Side-chain swaps in a minibinder against an antibiotic biosynthesis monooxygenase

The target is an antibiotic biosynthesis monooxygenase from Alphaproteobacteria.

Target sequence: MCRQWRGWTDPQSAEEYERIVRTEVIPEIEALSLPGFRHIDLMRRDRGDEVEFQTLMWFDSLDAIIAFTGDDYAVSHVPPAAQAVLKRYDARAVHYEVIDRRGQGR

Starting binder sequence: MTDQERLEAMKEEFRELHREYYAINRYFSRILARFRATPEGSPEWERLARKLARIAKFLPALWRFIVLFGKQILLLKRYIEANQ

Predicted structure:
């Protein structure tokens, strides 16, 4: 299972958002040792007038996601510190079942 | 109370905790928008800044509690499945 979420900042806020997510948000999630949580990818895309950030959270099952977010598992969780620097963000995360994964030599 | 009845009670409490969290989180968002529209240094700006700071301290703590509660639900669910 993959949980996809996106947020956007003005260019001048991008570094601060990145710092918050990398040093506060992600470490706090990791410290919870959630059963069935595999890892998180933090990605960035510069678009000129704004910066797009994406997280991909990888879980073993839907039950593992529900244990993180509740029964309405698509509702996004945006901490106050992140809200303070985000221009806008996905109100609902998108969820995918992984049906095929192919690596090149891995 | 049976383990299944306990599980359902915990799930209901979990839903209530999430409703509370998201309500306070939405309130924070509204206050933040008002704060951004308020002249810096005004009495209103300072009042909003203090309110934002209090909520920003509280919400992460509430969230940690909720997620730890969710871990207990998952563990109980797995225990029930393994012992049926």
């Amino acid at each position: 299972m993959c949980r996809q979420w996106r947020g956007w900042t003005d260019p001048q806020s991008a570094e601060e958002y990145e710092r918050i997510v990398r040093t506060e948000v992600i470490p706090e999630i990791e410290a919870l040792s959630l059963p069935g949580f595999r890892h998180i990818d933090l990605m960035r895309r510069d678009r000129g007038d704004e910066v797009e950030f994406q997280t991909l959270m990888w879980f073993d099952s839907l039950d593992a996601i529900i244990a993180f977010t509740g029964d309405d598992y698509a509702v996004s969780h945006v901490p106050p510190a992140a809200q303070a620097v985000l221009k806008r963000y996905d109100a609902r995360a998108v969820h995918y079942e992984v049906i095929d994964r192919r690596g090149q030599g891995r | 109370m049976t383990d299944q009845e306990r599980l359902e009670a915990m799930k209901e409490e979990f839903r209530e905790l999430h409703r509370e969290y998201y309500a306070i989180n939405r309130y924070f968002s509204r206050i933040l928008a008002r704060f951004r529209a308020t002249p810096e240094g005004s009495p209103e700006w300072e009042r909003l800044a203090r309110k934002l700071a209090r909520i920003a301290k509280f919400l992460p703590a509430l969230w940690r509690f909720i997620v730890l509660f969710g871990k207990q639900i998952l563990l109980l669910k797995r225990y029930i499945e393994a012992n049926q």

Every structure and every effect on binding described here is a computer prediction, not a measurement.

1. What does F28N, in the binder's first helix, do to the starting design, our initial reference? Prediction: it ranks lower. The phenylalanine rests against target P80 and Q83, whereas asparagine offers a hydrogen bond to Q83 and gives up the packing. That polar bond seems a poor trade for a broad nonpolar surface against the proline ring, and F28 stays.

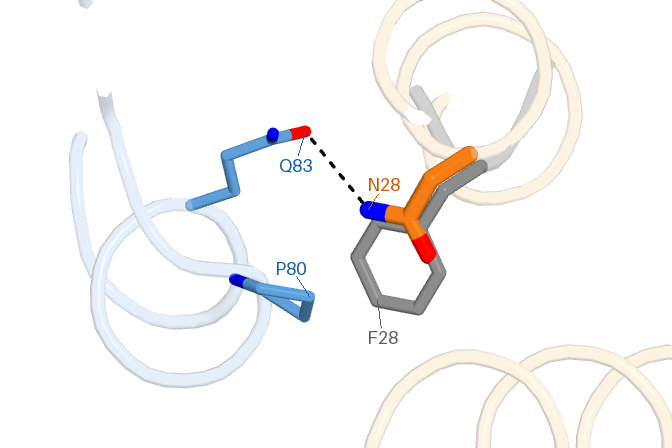
F28N beside target P80 and Q83, with the old side chain in gray, the new one in orange and target residues in blue. Throughout, dashed lines are the polar contacts of just the one model drawn; the text goes by what most predictions agree on, which may be fewer bonds.

2. How does F14M, earlier in the same helix, compare? Prediction: the swap is neutral. The aromatic ring lies over target A67 and G70, while methionine only grazes A67. Losing that snug fit costs nothing evident, which suggests that the ring is not essential here. The reference is unchanged.

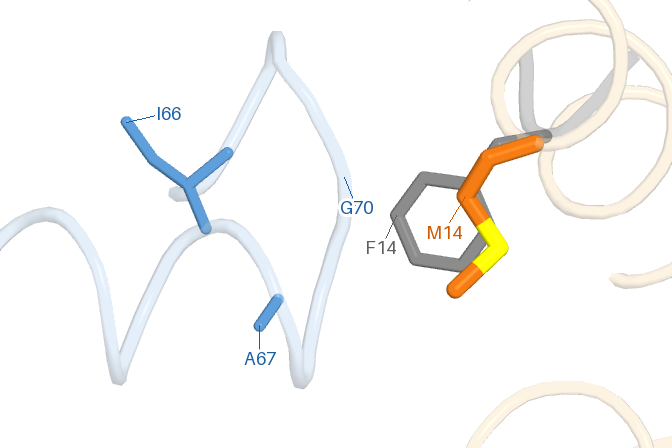
F14M with target I66, A67 and G70.

3. What about V67Q, in the second helix? Prediction: this is a better predicted binder. Valine touches target L32 and L34, and the longer glutamine touches target L32 and F68. Elsewhere, binder K71, K77 and R78 settle against target L32, D63 and P35 respectively, while binder W63 leaves target F68. The benefit may come from how this whole stretch of helix sits, as much as from the glutamine itself. V67Q is carried forward in the new reference.

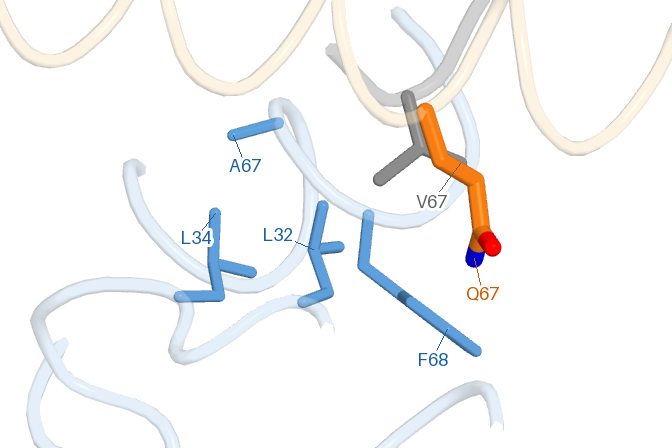
V67Q among target L32, L34, A67 and F68.

4. Does W63N, a turn earlier in the second helix, change the ranking? Prediction: it stays about level. Tryptophan leans on target H77, which the small asparagine hardly reaches. Binder Y21 also loses its hydrogen bond to that histidine, but neighboring Y22 now bonds to it and lies against it, perhaps making up the difference. The reference keeps W63.

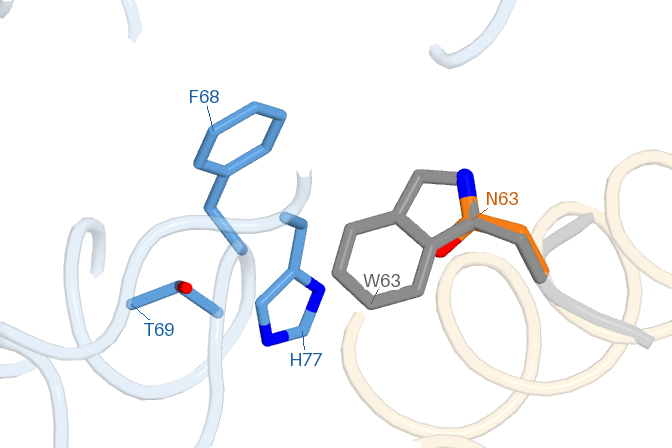
W63N near target F68, T69 and H77.

5. What happens when F28D puts an acid in the first helix? Prediction: the design binds worse. Aspartate makes only glancing contact with target P80, where phenylalanine covers both P80 and Q83. Binder N25 also loses its hydrogen bond to the backbone of target V78, and binder L32 comes away from target Q83. As with asparagine, a short polar group appears ill suited to this patch, and the swap is dropped.

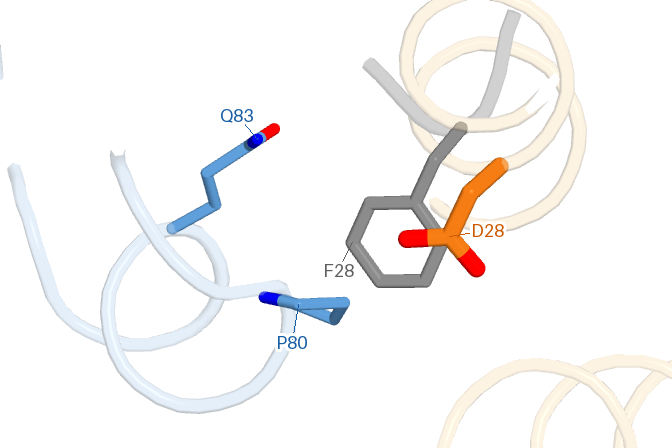
F28D next to target P80 and Q83.

6. How does L32K, a turn further along the binder's first helix, fare? Prediction: it ranks alongside the reference. Leucine's packing against target Q83 gives way to a hydrogen bond from lysine. Binder P60 gains contact with target P80 and binder W63 bonds to target H77, but binder N25 and R36 lose bonds to the target backbone and binder F28 slips off Q83. The gains and losses plausibly cancel, and leucine stays.

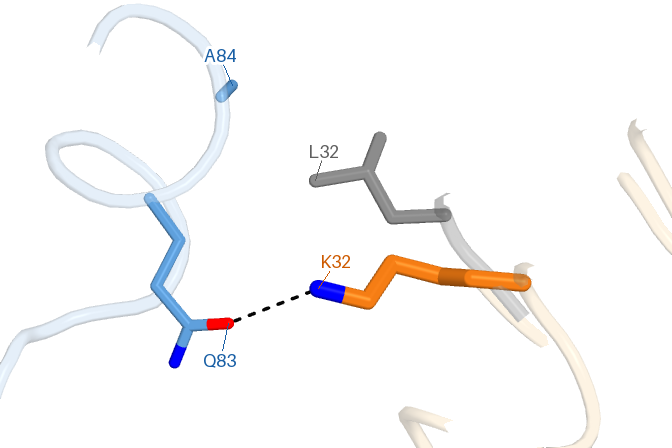
Binder swap L32K with target Q83 and A84.

7. What is the effect of R64V in the second helix? Prediction: the swap is deleterious. Arginine forms a salt bridge with target E28, while valine, short and uncharged, merely brushes target L32. Binder W63 and Q67 pick up contacts with target F68, but binder K71 and K77 lose some packing. The missing charge pair is the likeliest cause, so R64 is retained.

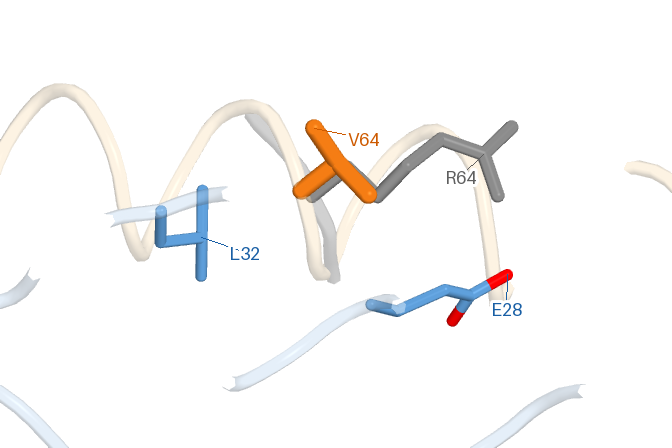
R64V alongside target E28 and L32.

8. Where does K71T, further along that helix, land? Prediction: it ranks below the reference. Lysine stretches across target L32, L34 and P35 and donates a hydrogen bond to the backbone of target L32. Threonine keeps only the P35 contact, and binder K77 and R78 lose their packing against target D63 and P35. It is probably too short to stand in for lysine's hydrocarbon stem and polar tip. K71 stays.

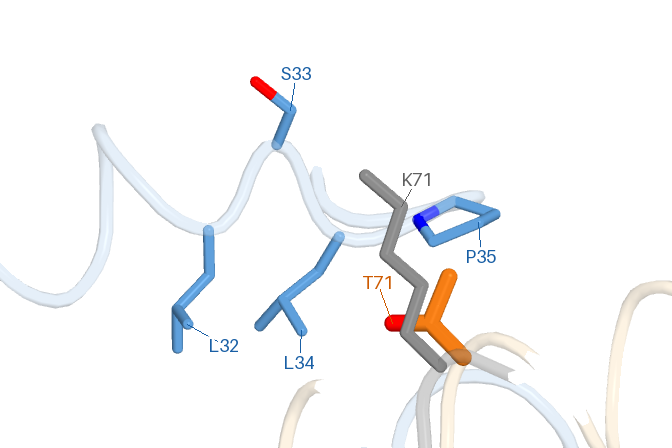
K71T by target L32, S33, L34 and P35.

9. What comes of R78M, near the end of the second helix? Prediction: the design binds better. Both side chains lie against target P35, and no other contact changes, so the contacts do not explain the gain. One possibility is that an uncharged, nonpolar side chain makes a more comfortable neighbor for proline. The reference becomes V67Q+R78M.

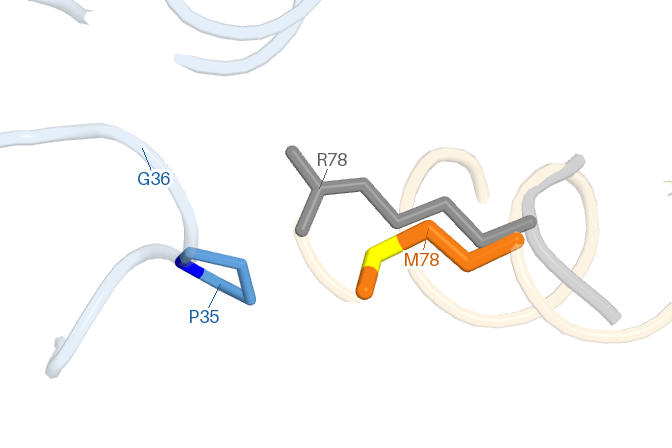
R78M with target P35 and G36.

10. What if G70R adds a long side chain to the second helix? Prediction: the result is a poorer binder. Glycine scarcely meets target A67, whereas arginine contacts target L34 and A67 and bonds to the backbone of target L32. On the first helix, however, F14 loses target A67 and G70, and the hydrogen bond to the backbone of target T69 passes from binder H18 to Y22. The added bulk may crowd the first helix out of place. Glycine is kept.

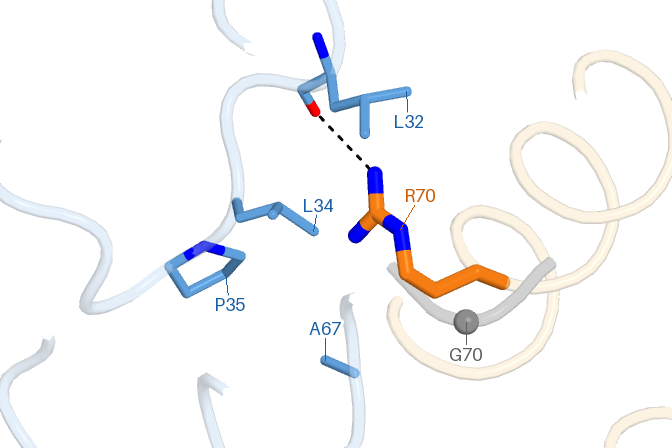
Binder swap G70R amid target L32, L34, P35 and A67.

11. How does the design respond to P60D, also in the second helix? Prediction: the swap is beneficial. Proline has no consistent partner on the target, and aspartate only skims target P79 and P80. Binder L32 and A56 gain contacts with target A84 and P80, while binder N25 loses its backbone bond to target V78 and binder R64 packs less against target E28. Since proline lacks the backbone NH that a helix uses for hydrogen bonding, replacing it may let the helix settle differently. The reference is now V67Q+R78M+P60D.

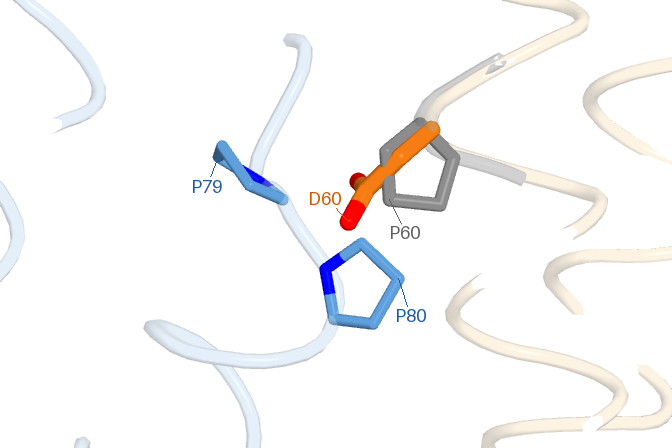
P60D near target P79 and P80.

12. Does R54K, earlier in the second helix, matter? Prediction: the ranking hardly moves. Neither residue makes lasting contact with the target, and both carry a positive charge, so the interface presumably sees little difference. The reference keeps arginine.

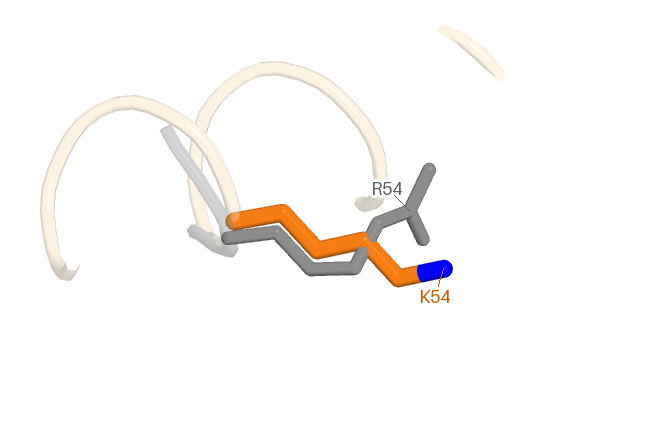
R54K, with no target residue close enough to be drawn.

13. What does methionine do in the first helix, as F28M? Prediction: binding is about the same. Methionine holds on to target P80, though it gives up phenylalanine's contact with Q83. Set beside the asparagine and aspartate results, this suggests that nonpolar cover for the proline matters more than an aromatic ring. The swap is not carried forward.

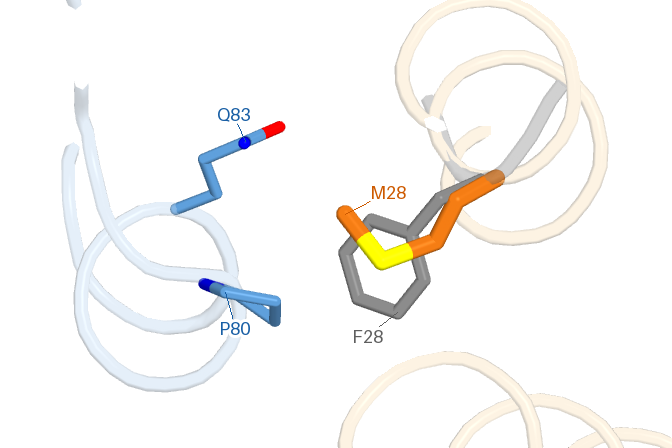
F28M beside target P80 and Q83.

14. How does Q67R compare with the glutamine now in the second helix? Prediction: the two rank about equally. In the current reference, glutamine touches target L32. Arginine does too, and adds both packing and a backbone hydrogen bond with target F68, to no evident advantage. Either long polar side chain seems to suit this position, and Q67 remains.

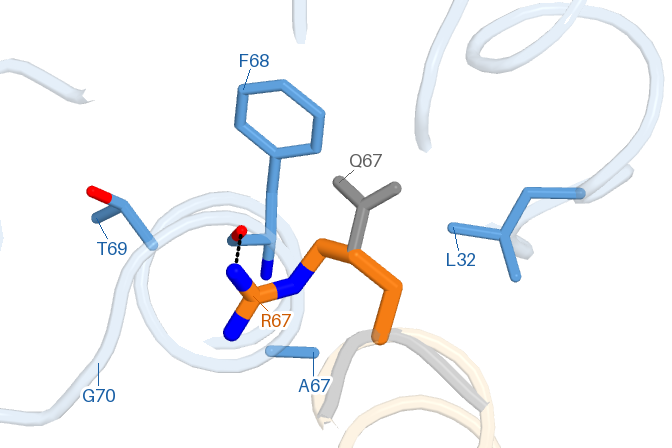
Q67R with target L32, A67, F68, T69 and G70.

15. What follows from L74K, late in the second helix? Prediction: it ranks lower. Leucine nestles among target L34, P35, D63 and A67, and lysine retains only P35. Contacts shift elsewhere too: binder Y22 and N25 gain bonds to the target backbone, while binder F14 leaves target G70 and binder W63 loses its bond to target H77. Despite the acidic D63 nearby, this site appears to prefer a branched nonpolar residue. L74 stays.

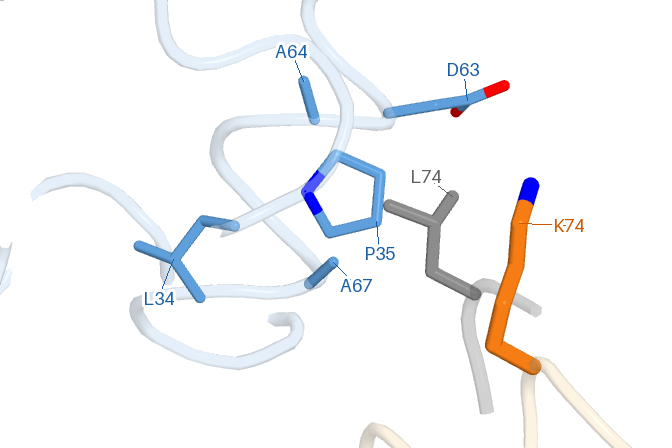
L74K among target L34, P35, D63, A64 and A67.

16. And L68M, on the same helix? Prediction: this swap is neutral. Leucine and methionine each make only light contact with target L32. Exchanging similar nonpolar residues at the fringe of the interface probably changes little, and the reference stands.

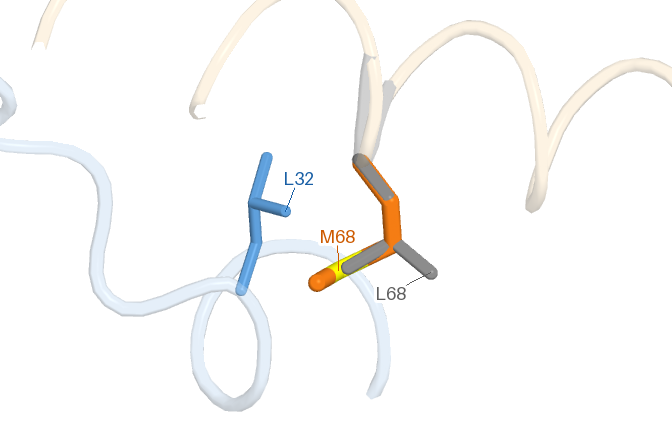
L68M next to target L32.

17. What does R64K do opposite target E28? Prediction: the variant binds about as well as the reference. Lysine preserves the salt bridge that arginine makes with this glutamate. Together with the valine result, that points to a positive charge on a long side chain as the useful feature. R64 is left in place.

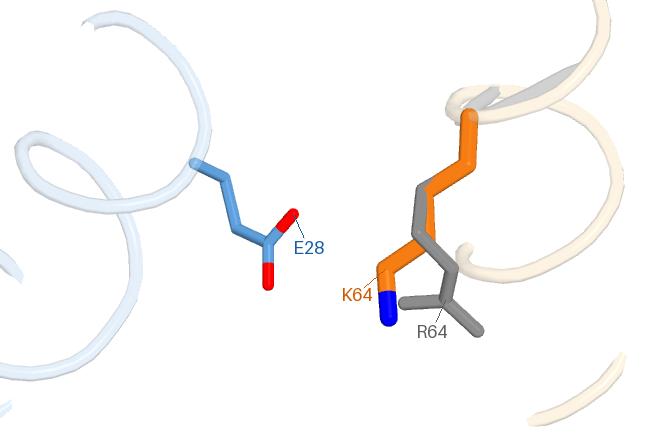
R64K with target E28.

18. How does a larger ring, F28W, sit in the first helix? Prediction: it ranks much like phenylalanine. Tryptophan covers the same target residues, P80 and Q83, although binder L32 loses contact with target Q83 and A84 and binder R36 loses its bond to the Q83 backbone. The site seems to accept a larger nonpolar group without rewarding the extra size, so F28 remains.

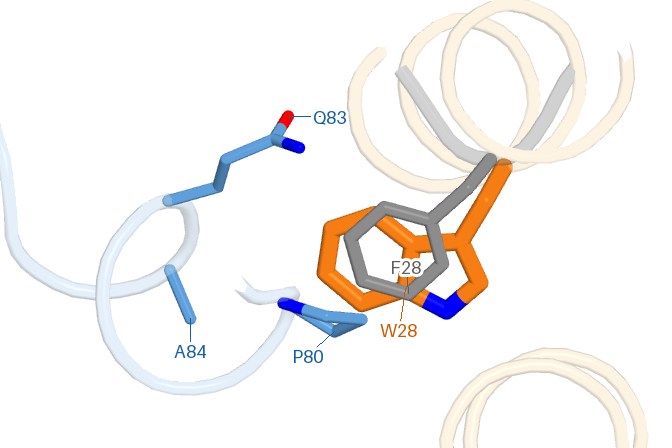
F28W near target P80, Q83 and A84.

19. What is the outcome of K71N in the second helix? Prediction: this is a far poorer binder. In the reference, lysine bonds to the backbone of target L32 and S33 and lies along target L32, L34 and P35. Asparagine keeps no stable hold on any of them. Binder F14, L32 and W63 also lose contacts, while binder Y22 and N25 gain bonds to the target backbone. As with threonine, polarity without reach appears insufficient, and the swap is rejected.

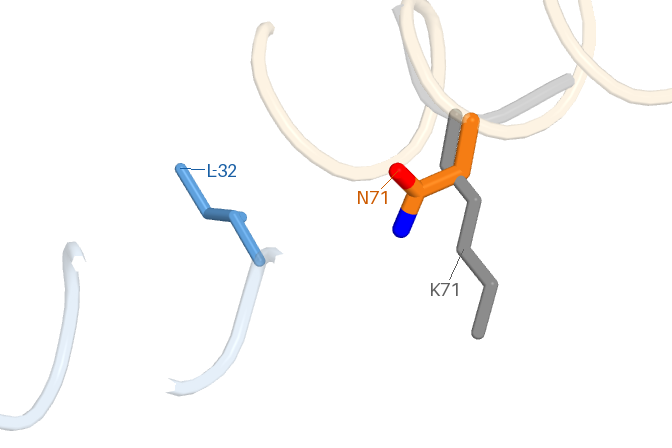
K71N near target L32, with the old binder laid onto the new pose.

The best design in the series is V67Q+R78M+P60D. It ranks far higher than the start, and its interface is predicted with confidence.

Final binder sequence: MTDQERLEAMKEEFRELHREYYAINRYFSRILARFRATPEGSPEWERLARKLARIAKFLDALWRFIQLFGKQILLLKMYIEANQ

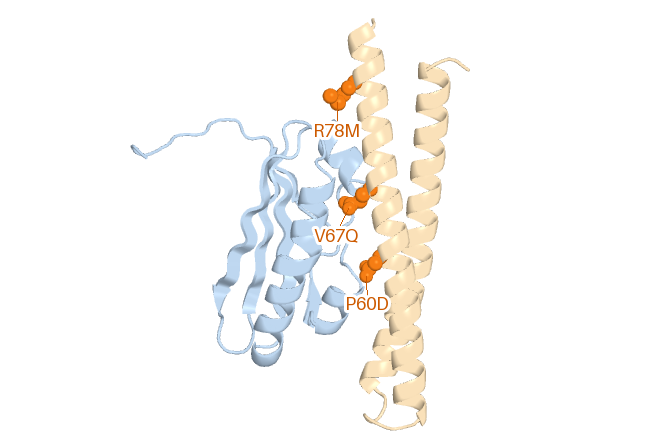
The whole final complex, with the target in pale blue, the binder in pale orange and the side chains that differ from the start as orange spheres.

So what does this target want from a binder? The predictions favor a second helix fitted closely against the target stretch from L32 to P35. Binder position 71 does best with lysine, which is long enough to lie along those residues and bond to their backbone. Nearby on the binder, they favor leucine over lysine at 74, methionine over arginine at 78, and a long polar residue, glutamine or arginine, at 67. Position 64 calls for a positive charge that reaches target E28, and arginine and lysine serve about equally. Aspartate is preferred to proline at 60, possibly for the sake of the helix.

On the binder's first helix, the predictions favor a sizable nonpolar side chain at 28 to cover target P80, whether phenylalanine, methionine or tryptophan. The final model also pairs binder R15 with target D71, binder H18 with target T69 and binder Y21 with target H77, though no swap tests those positions. Binder positions 14, 32, 54, 63 and 68 each tolerate the one alternative tried.

The predictions argue against short polar residues at binder positions 28 and 71, valine in place of the charge at 64, lysine in the largely nonpolar site at 74, and a bulky arginine at 70, where new contacts seem to come at the neighboring helix's expense.